# Side-chain substitutions in a minibinder for a myxococcal HscB homolog

A surface crowded with arginines and glutamates poses a chemical problem: its charges are well solvated by water, and a binder must replace what it displaces while finding nonpolar surface to bury. The target here, a co-chaperone protein HscB homolog from Myxococcota, presented such a site, largely helical and interspersed with aromatic and aliphatic residues.

Target sequence: MSTDPFRTLGLPARFDLDAQEIERRYRELQKALHPDRFVGASAQERRLSLSKAVEVNEAYRTLRDDLARARALLALRGHDVKDGQPADPEFLMDVMERREALSEARSARDVGKARALAEKVRRENDRARQEITTLFEREAEPARIADVLSKMRYYRRFLDEVEVIEEEALS

Starting 68-residue minibinder: MSEKEKERLIRKIDRITDELIEELNELLDEVEEDDDDDDDDEKKEFLKMAMVYVGSFKMKMIDLVRAQ

Modelled complex:
Amino acid sequence: MSTDPFRTLGLPARFDLDAQEIERRYRELQKALHPDRFVGASAQERRLSLSKAVEVNEAYRTLRDDLARARALLALRGHDVKDGQPADPEFLMDVMERREALSEARSARDVGKARALAEKVRRENDRARQEITTLFEREAEPARIADVLSKMRYYRRFLDEVEVIEEEALS
Amino acid sequence: MSEKEKERLIRKIDRITDELIEELNELLDEVEEDDDDDDDDEKKEFLKMAMVYVGSFKMKMIDLVRAQ
């Protein structure tokens, strides 16, 4: 399985990538490989360009997602990181308390409180993104990187739930 | 349309189209695992083309939203 999404999009293999550059590269390749450009080509050429276009789509979906990007980078370094819970008991307690606070905000239809919780989580996620960038640059142990990723997965789920609450308030 | 509304709509477009691409890719994986079916070449080509067209549609919709 050739799954080097960085090579597929022609981007450096690192975590700290510019989202606009990822999108720009994707758009260029999507245009170059679009099926409409191969209508007069041989069947073999069409199949090859389609397979490459699908590969480009998968690479884009991987690299635009912070969590998937980190896992792909670890895989390139020979590490298969499995999903796990954060090791820190105090973090797990904070998770439980925040879930409870968000549930109360949702039941009360208190969008302002949900947004305030989200803002705190966004700041924590930003710090986690900075930490994982540094860990990749220093070639830290995969277990250390996996622990940060497990926290980032929690932050993602929490922020997704806040977005649902915000959408409910608009309907 | 406010910038907040544009961002929200773009996220919805992204989510829906990514889900469709993912389902098409799952079907493609099923077809590729069955190596002995000669009809599979046409199914593979269709699924790949559909995935590519969904990706193109997504980017055009995002462009339309950004132009508002």

All structures were modelled, and every statement about binding rests on a computed assessment of the interface rather than on measurement. Each step altered the best design so far, initially the starting binder, and was compared with it. Substitutions always refer to the binder.

## The surface around target Tyr26 and Tyr60

The first step, M59Y, replaced a methionine in the binder's second helix that lay against target Glu23, Tyr26 and Arg27. The predicted effect was strongly negative. The tyrosine kept those neighbours and hydrogen-bonded to target Tyr60, but binder Glu45 lost its salt bridge to target Arg46. A rigid ring may have fitted less well than flexible methionine, unsettling the helix.

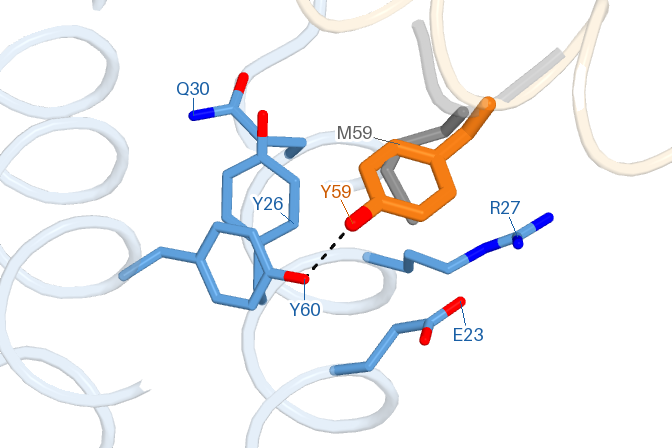
M59Y near target Glu23, Tyr26, Arg27 and Tyr60, with the old side chain gray, the new one orange and target residues blue. In every panel, a dashed line is a polar contact in that particular model; the text goes by what most predictions agree on, which may be fewer bonds.

K58W removed a lysine that sat near the like charge of target Arg64. Computed binding was essentially unchanged, and the lysine stayed. The indole reached target Glu23, Tyr26 and Tyr60, while binder Met59 lost contact with Glu23, so gains and losses may have cancelled.

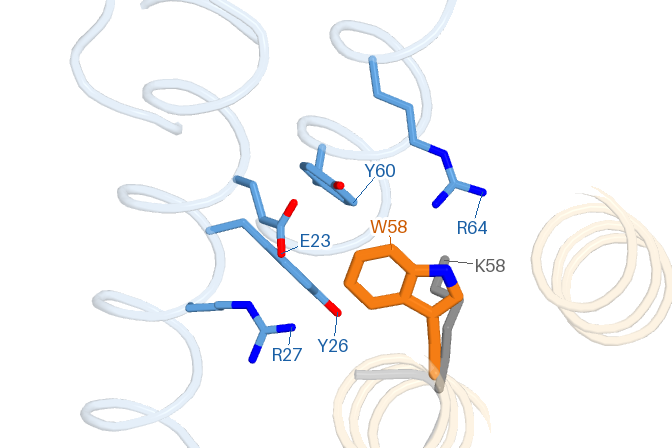
K58W with target Glu23, Tyr26, Tyr60 and Arg64.

In the binder's first helix, D14Y exchanged an aspartate that formed a salt bridge with target Arg64. This came out ahead in the prediction and was carried forward. Tyr14 rested against target Tyr60 and Arg64 and hydrogen-bonded to Tyr60. Binder Asp18 gave up its own bridge to Arg64 and settled against target Arg61, and binder Lys58 no longer approached Arg64. Covering arginine and tyrosine with an aromatic ring was probably worth more than the exposed ion pairs.

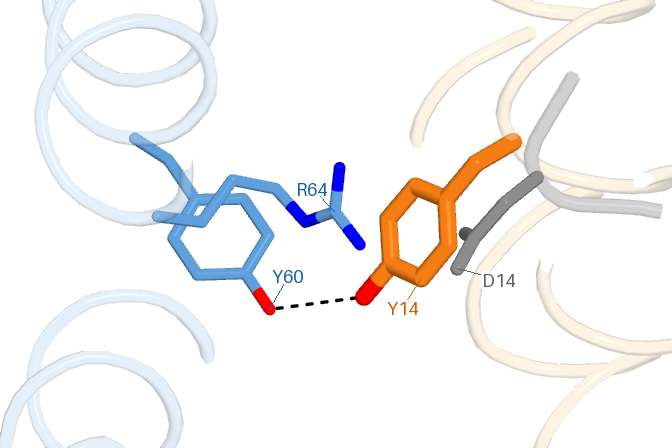
D14Y with target Tyr60 and Arg64.

## The patch around target Leu50 and the periphery

I21V+V52A shortened both an isoleucine without a stable target contact and a valine nestled against target Pro35, Leu50 and Ala53. The pair was predicted to be harmless, but offered no gain and was not kept. Ala52 retained only Pro35, and binder Lys48 left Leu50. Binder Met51 newly met target Val54 and Asn57, perhaps compensating.

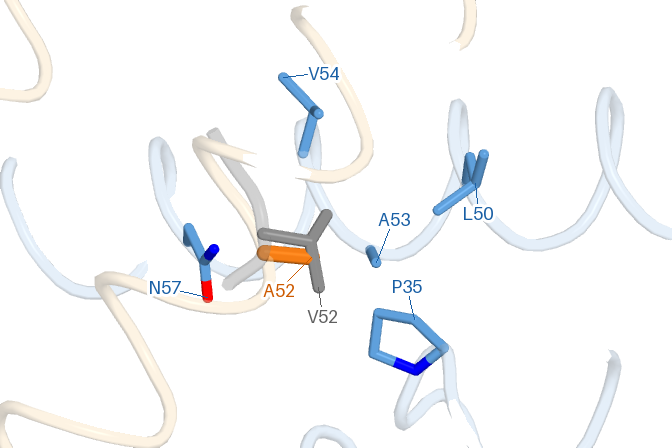
V52A with target Pro35, Leu50, Ala53, Val54 and Asn57.

The next step, D41K+E45M, changed an aspartate with no lasting partner and a glutamate that paired with target Arg46 and touched Leu50. Computed binding stayed about level, and neither substitution was adopted. Lys41 found no partner, whereas Met45 lay along target Arg46, Arg47 and Leu50, and binder Met49 lost target Pro35. Nonpolar contact apparently could stand in for this salt bridge.

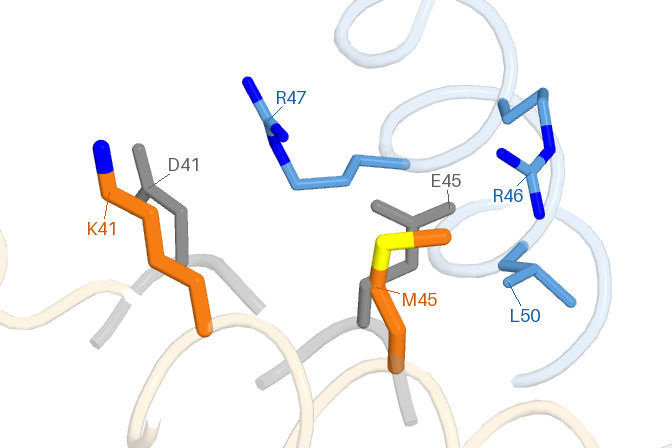
E45M and D41K with target Arg46, Arg47 and Leu50.

L27E put a charge in place of a leucine that made no persistent contact with the target. The predicted effect was negligible, so the leucine remained. The glutamate also stayed clear of the target, and a new salt bridge between binder Arg8 and target Glu167 brought no evident benefit.

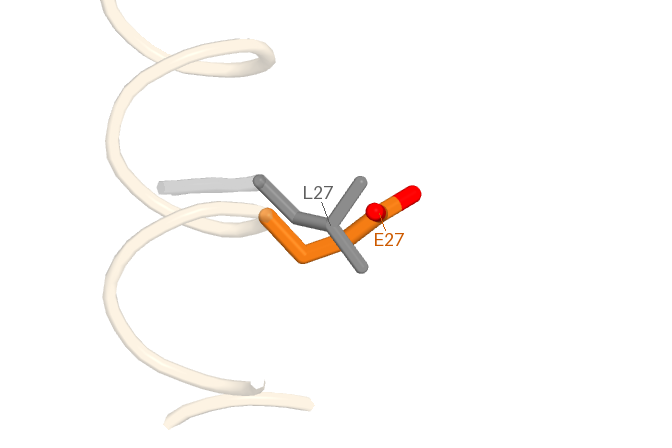
L27E, with no target residue close enough to be drawn.

K12Q neutralised a lysine that paired with target Glu167. It finished level in the prediction and was set aside. The glutamine only grazed Glu167, suggesting that this peripheral ion pair contributed little.

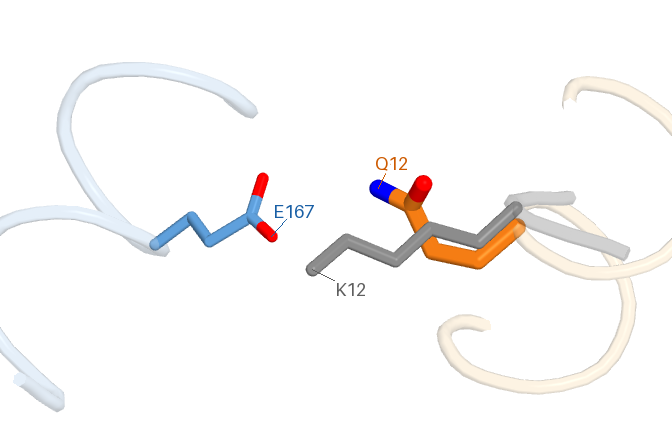
K12Q with target Glu167.

## The target's His34 loop and adjoining helices

Y53E+R66L altered a tyrosine that lay against target His34 and Pro35 and hydrogen-bonded to Asp36, together with an arginine that paired with target Glu23 close to Arg27. Computed binding went down sharply. Glu53 scarcely reached His34, Leu66 had no stable contact, and the bridge from binder Glu45 to target Arg46 disappeared. New salt bridges from the first helix did not make up the difference. Replacing a ring with a carboxylate near Asp36 was a plausible cause, but the two substitutions were not separated.

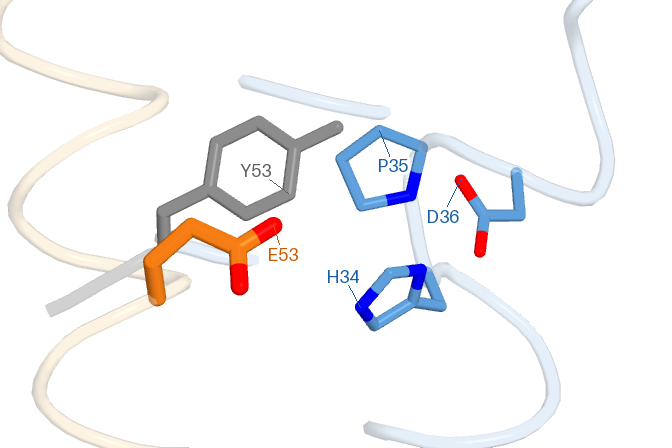
Y53E with target His34, Pro35 and Asp36.

D18W+G55N replaced the aspartate paired with target Arg61 and a glycine whose backbone hydrogen-bonded to target Gln30. The design came out far behind in the prediction. Trp18 still touched Arg61 but could not complement its charge, and Asn55 contacted target Asn57 instead of Gln30. Either lost polar interaction might have mattered; this step alone could not tell which.

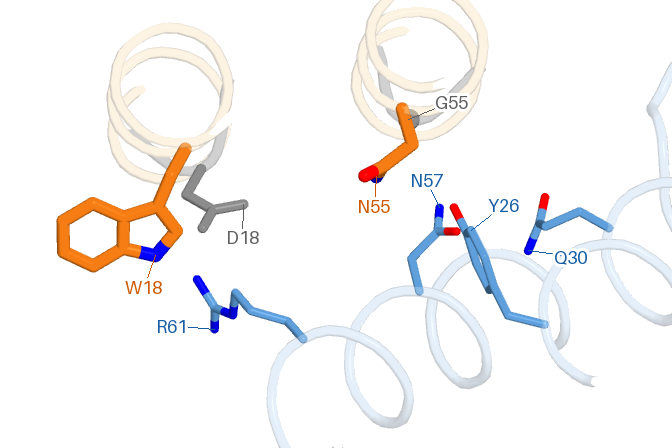
G55N and D18W with target Tyr26, Gln30, Asn57 and Arg61.

R11N+M59R changed an arginine bridged to target Glu163 and the methionine lying across target Glu23, Tyr26 and Arg27. The combination was predicted to be very harmful. Asn11 had no stable partner, while Arg59 hydrogen-bonded to Tyr26 and lay against Arg27 and Gln30. Binder Asp18 and Met49 also lost some packing. Together with M59Y, this suggested a preference for methionine at position 59, although the lost Arg11 bridge could have contributed.

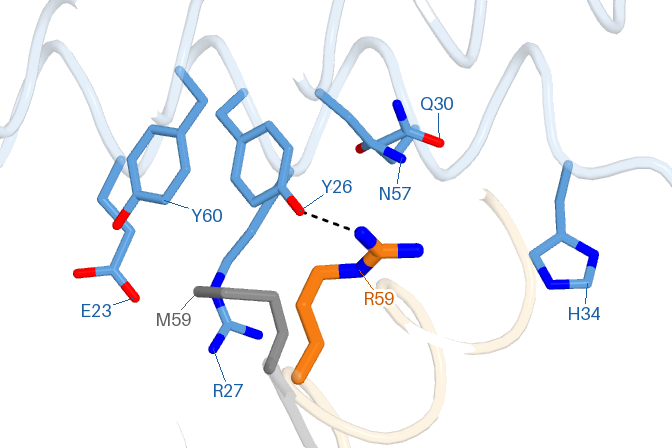
M59R with target Glu23, Tyr26, Arg27 and Gln30.

E22D+S56M involved a glutamate that by then had no steady partner and a serine hydrogen-bonded to target His34. Computed binding went up, making this the best design so far. Asp22 formed a salt bridge with target Arg61, and Met56 spread across target Gln30, His34 and Pro35. Binder Met51 also gained contact with target Val54 and a backbone hydrogen bond with Asn57. Added burial and charge pairing could each explain the gain, so neither substitution could be credited alone.

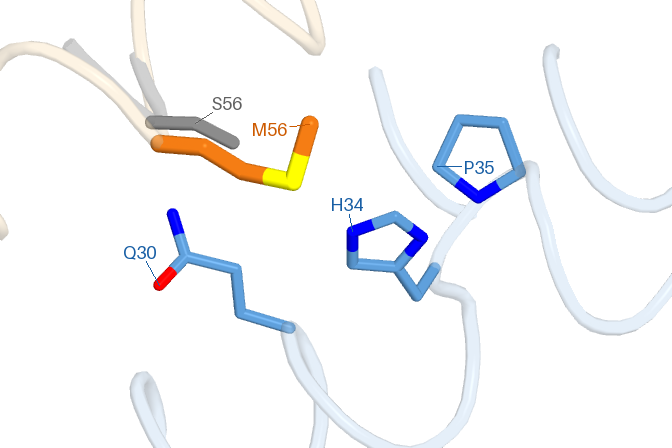
S56M with target Gln30, His34 and Pro35.

## The flank around target Asn57 and Arg61

D18L+D63E replaced two aspartates that formed salt bridges with target Arg61 and Arg27, respectively. The predicted effect was negative. Leu18 kept only nonpolar contact with Arg61, and Glu63 merely brushed Arg27. Binder Met59 gained a backbone hydrogen bond with Arg27, but binder Met49 lost target Pro35. The broken ion pairs were the likely cause, in unknown proportions.

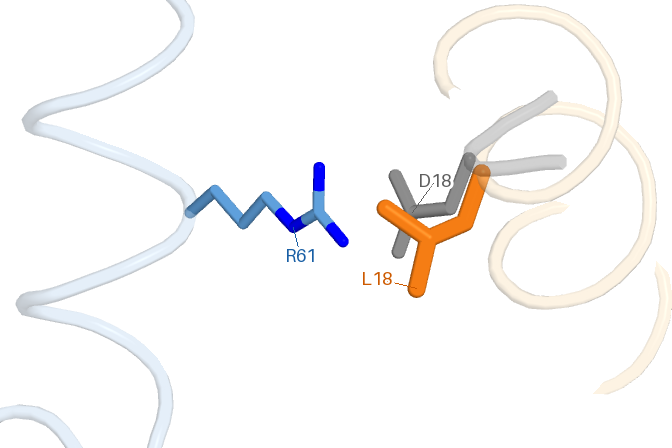
D18L with target Arg61.

Y14E+G55Y exchanged the tyrosine covering target Tyr60 and Arg64 and the glycine bonded to target Gln30. Computed binding fell steeply. Glu14 paired with Arg64, much as the original aspartate had, and Tyr55 met target Asn57. Binder Met51 lost target Val54 and Asn57, and binder Val52 lost target Ala53. Giving up the ring at position 14 probably hurt, and a bulky residue at 55 may also have displaced the helix.

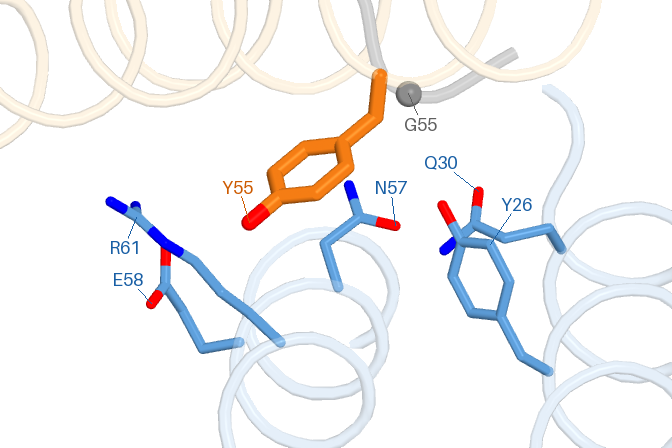
G55Y with target Tyr26, Gln30, Asn57, Glu58 and Arg61.

K44V replaced a lysine that had no regular contact with the target. The prediction hardly moved, and the substitution was dropped. Valine likewise found no partner, as expected of a position outside the interface.

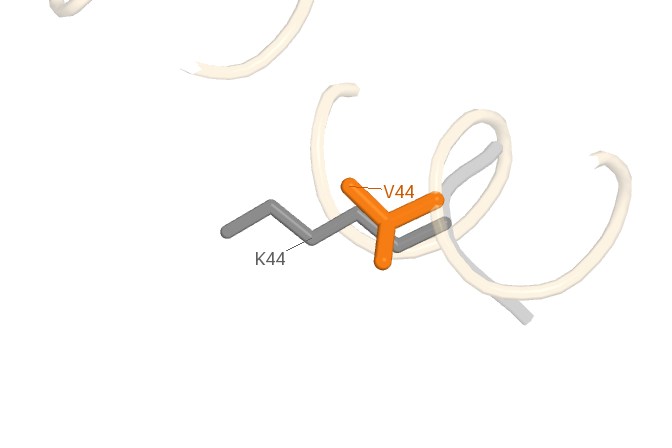
K44V, with no target residue near enough to be shown.

G55N, now made alone, again altered the glycine hydrogen-bonded to target Gln30. It was predicted to be harmless, though without advantage, and glycine was retained. Asn55 touched target Asn57, while binder Met51 lost its backbone bond to that residue. This pointed to D18W as the likelier problem in the earlier pair, although the surrounding design had since changed.

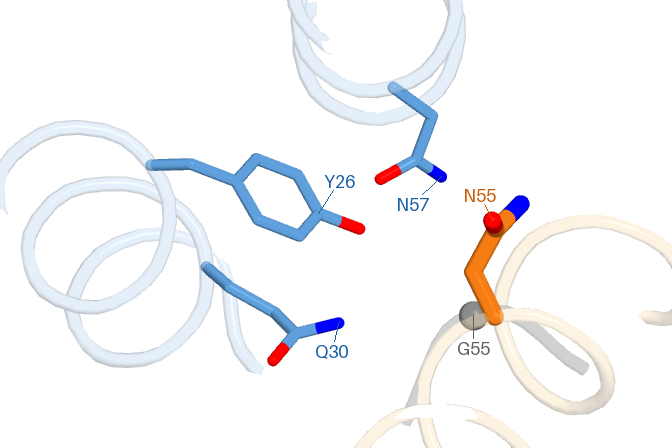
G55N with target Tyr26, Gln30 and Asn57.

I21T made polar an isoleucine that only skimmed target Glu58 and Arg61. Computed binding held roughly steady, and the substitution was not kept. Thr21 rested against Arg61, a contact apparently too marginal to matter.

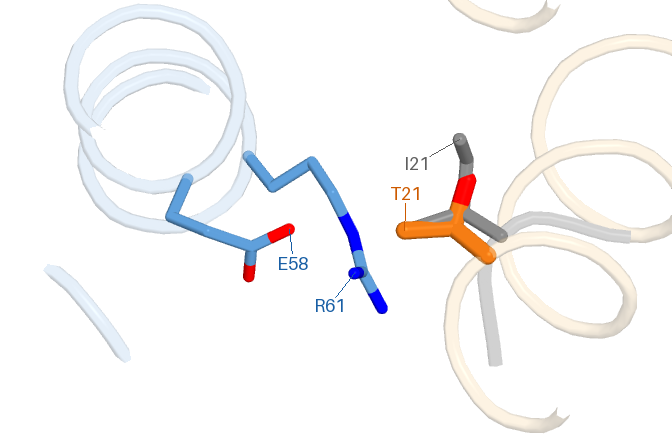
I21T with target Glu58 and Arg61.

## The whole interface

The best design overall carried D14Y+E22D+S56M. It came out ahead of the starting binder in the prediction, with a confidently modelled interface.

Final sequence: MSEKEKERLIRKIYRITDELIDELNELLDEVEEDDDDDDDDEKKEFLKMAMVYVGMFKMKMIDLVRAQ

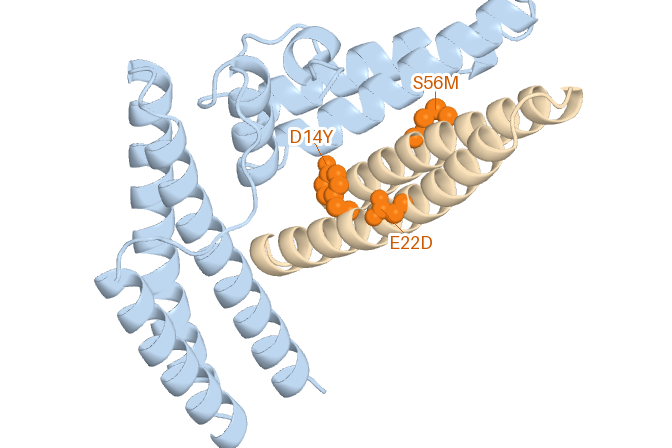
The final complex, with the target pale blue, the binder pale orange and side chains that differ from the start as orange spheres.

The predictions favored an aromatic residue at binder position 14, covering target Tyr60 and Arg64, and flexible methionine at 59, over target Glu23, Tyr26 and Arg27. With less certainty, because the evidence came from paired substitutions, they favored Met56 and Tyr53 around target Pro35, aspartates at 18 and 22 facing target Arg61, and Asp63 facing target Arg27. Binder Arg11 and Arg66 supplied opposite charges to target Glu163 and Glu23, though neither was varied alone.

Binder Lys48, Met49, Met51 and Val52 covered the target's nonpolar patch of Pro35, Leu50, Ala53 and Val54, where alanine at 52 was tolerated. Positions 12, 21, 27, 41, 44, 45 and 58 accepted the substitutions tried, and 55 accepted asparagine. The predictions argued against tyrosine at 59 and a return to acid at 14 and, more tentatively, against arginine at 59, acid at 53, a large ring at 55 and nonpolar replacements for Asp18.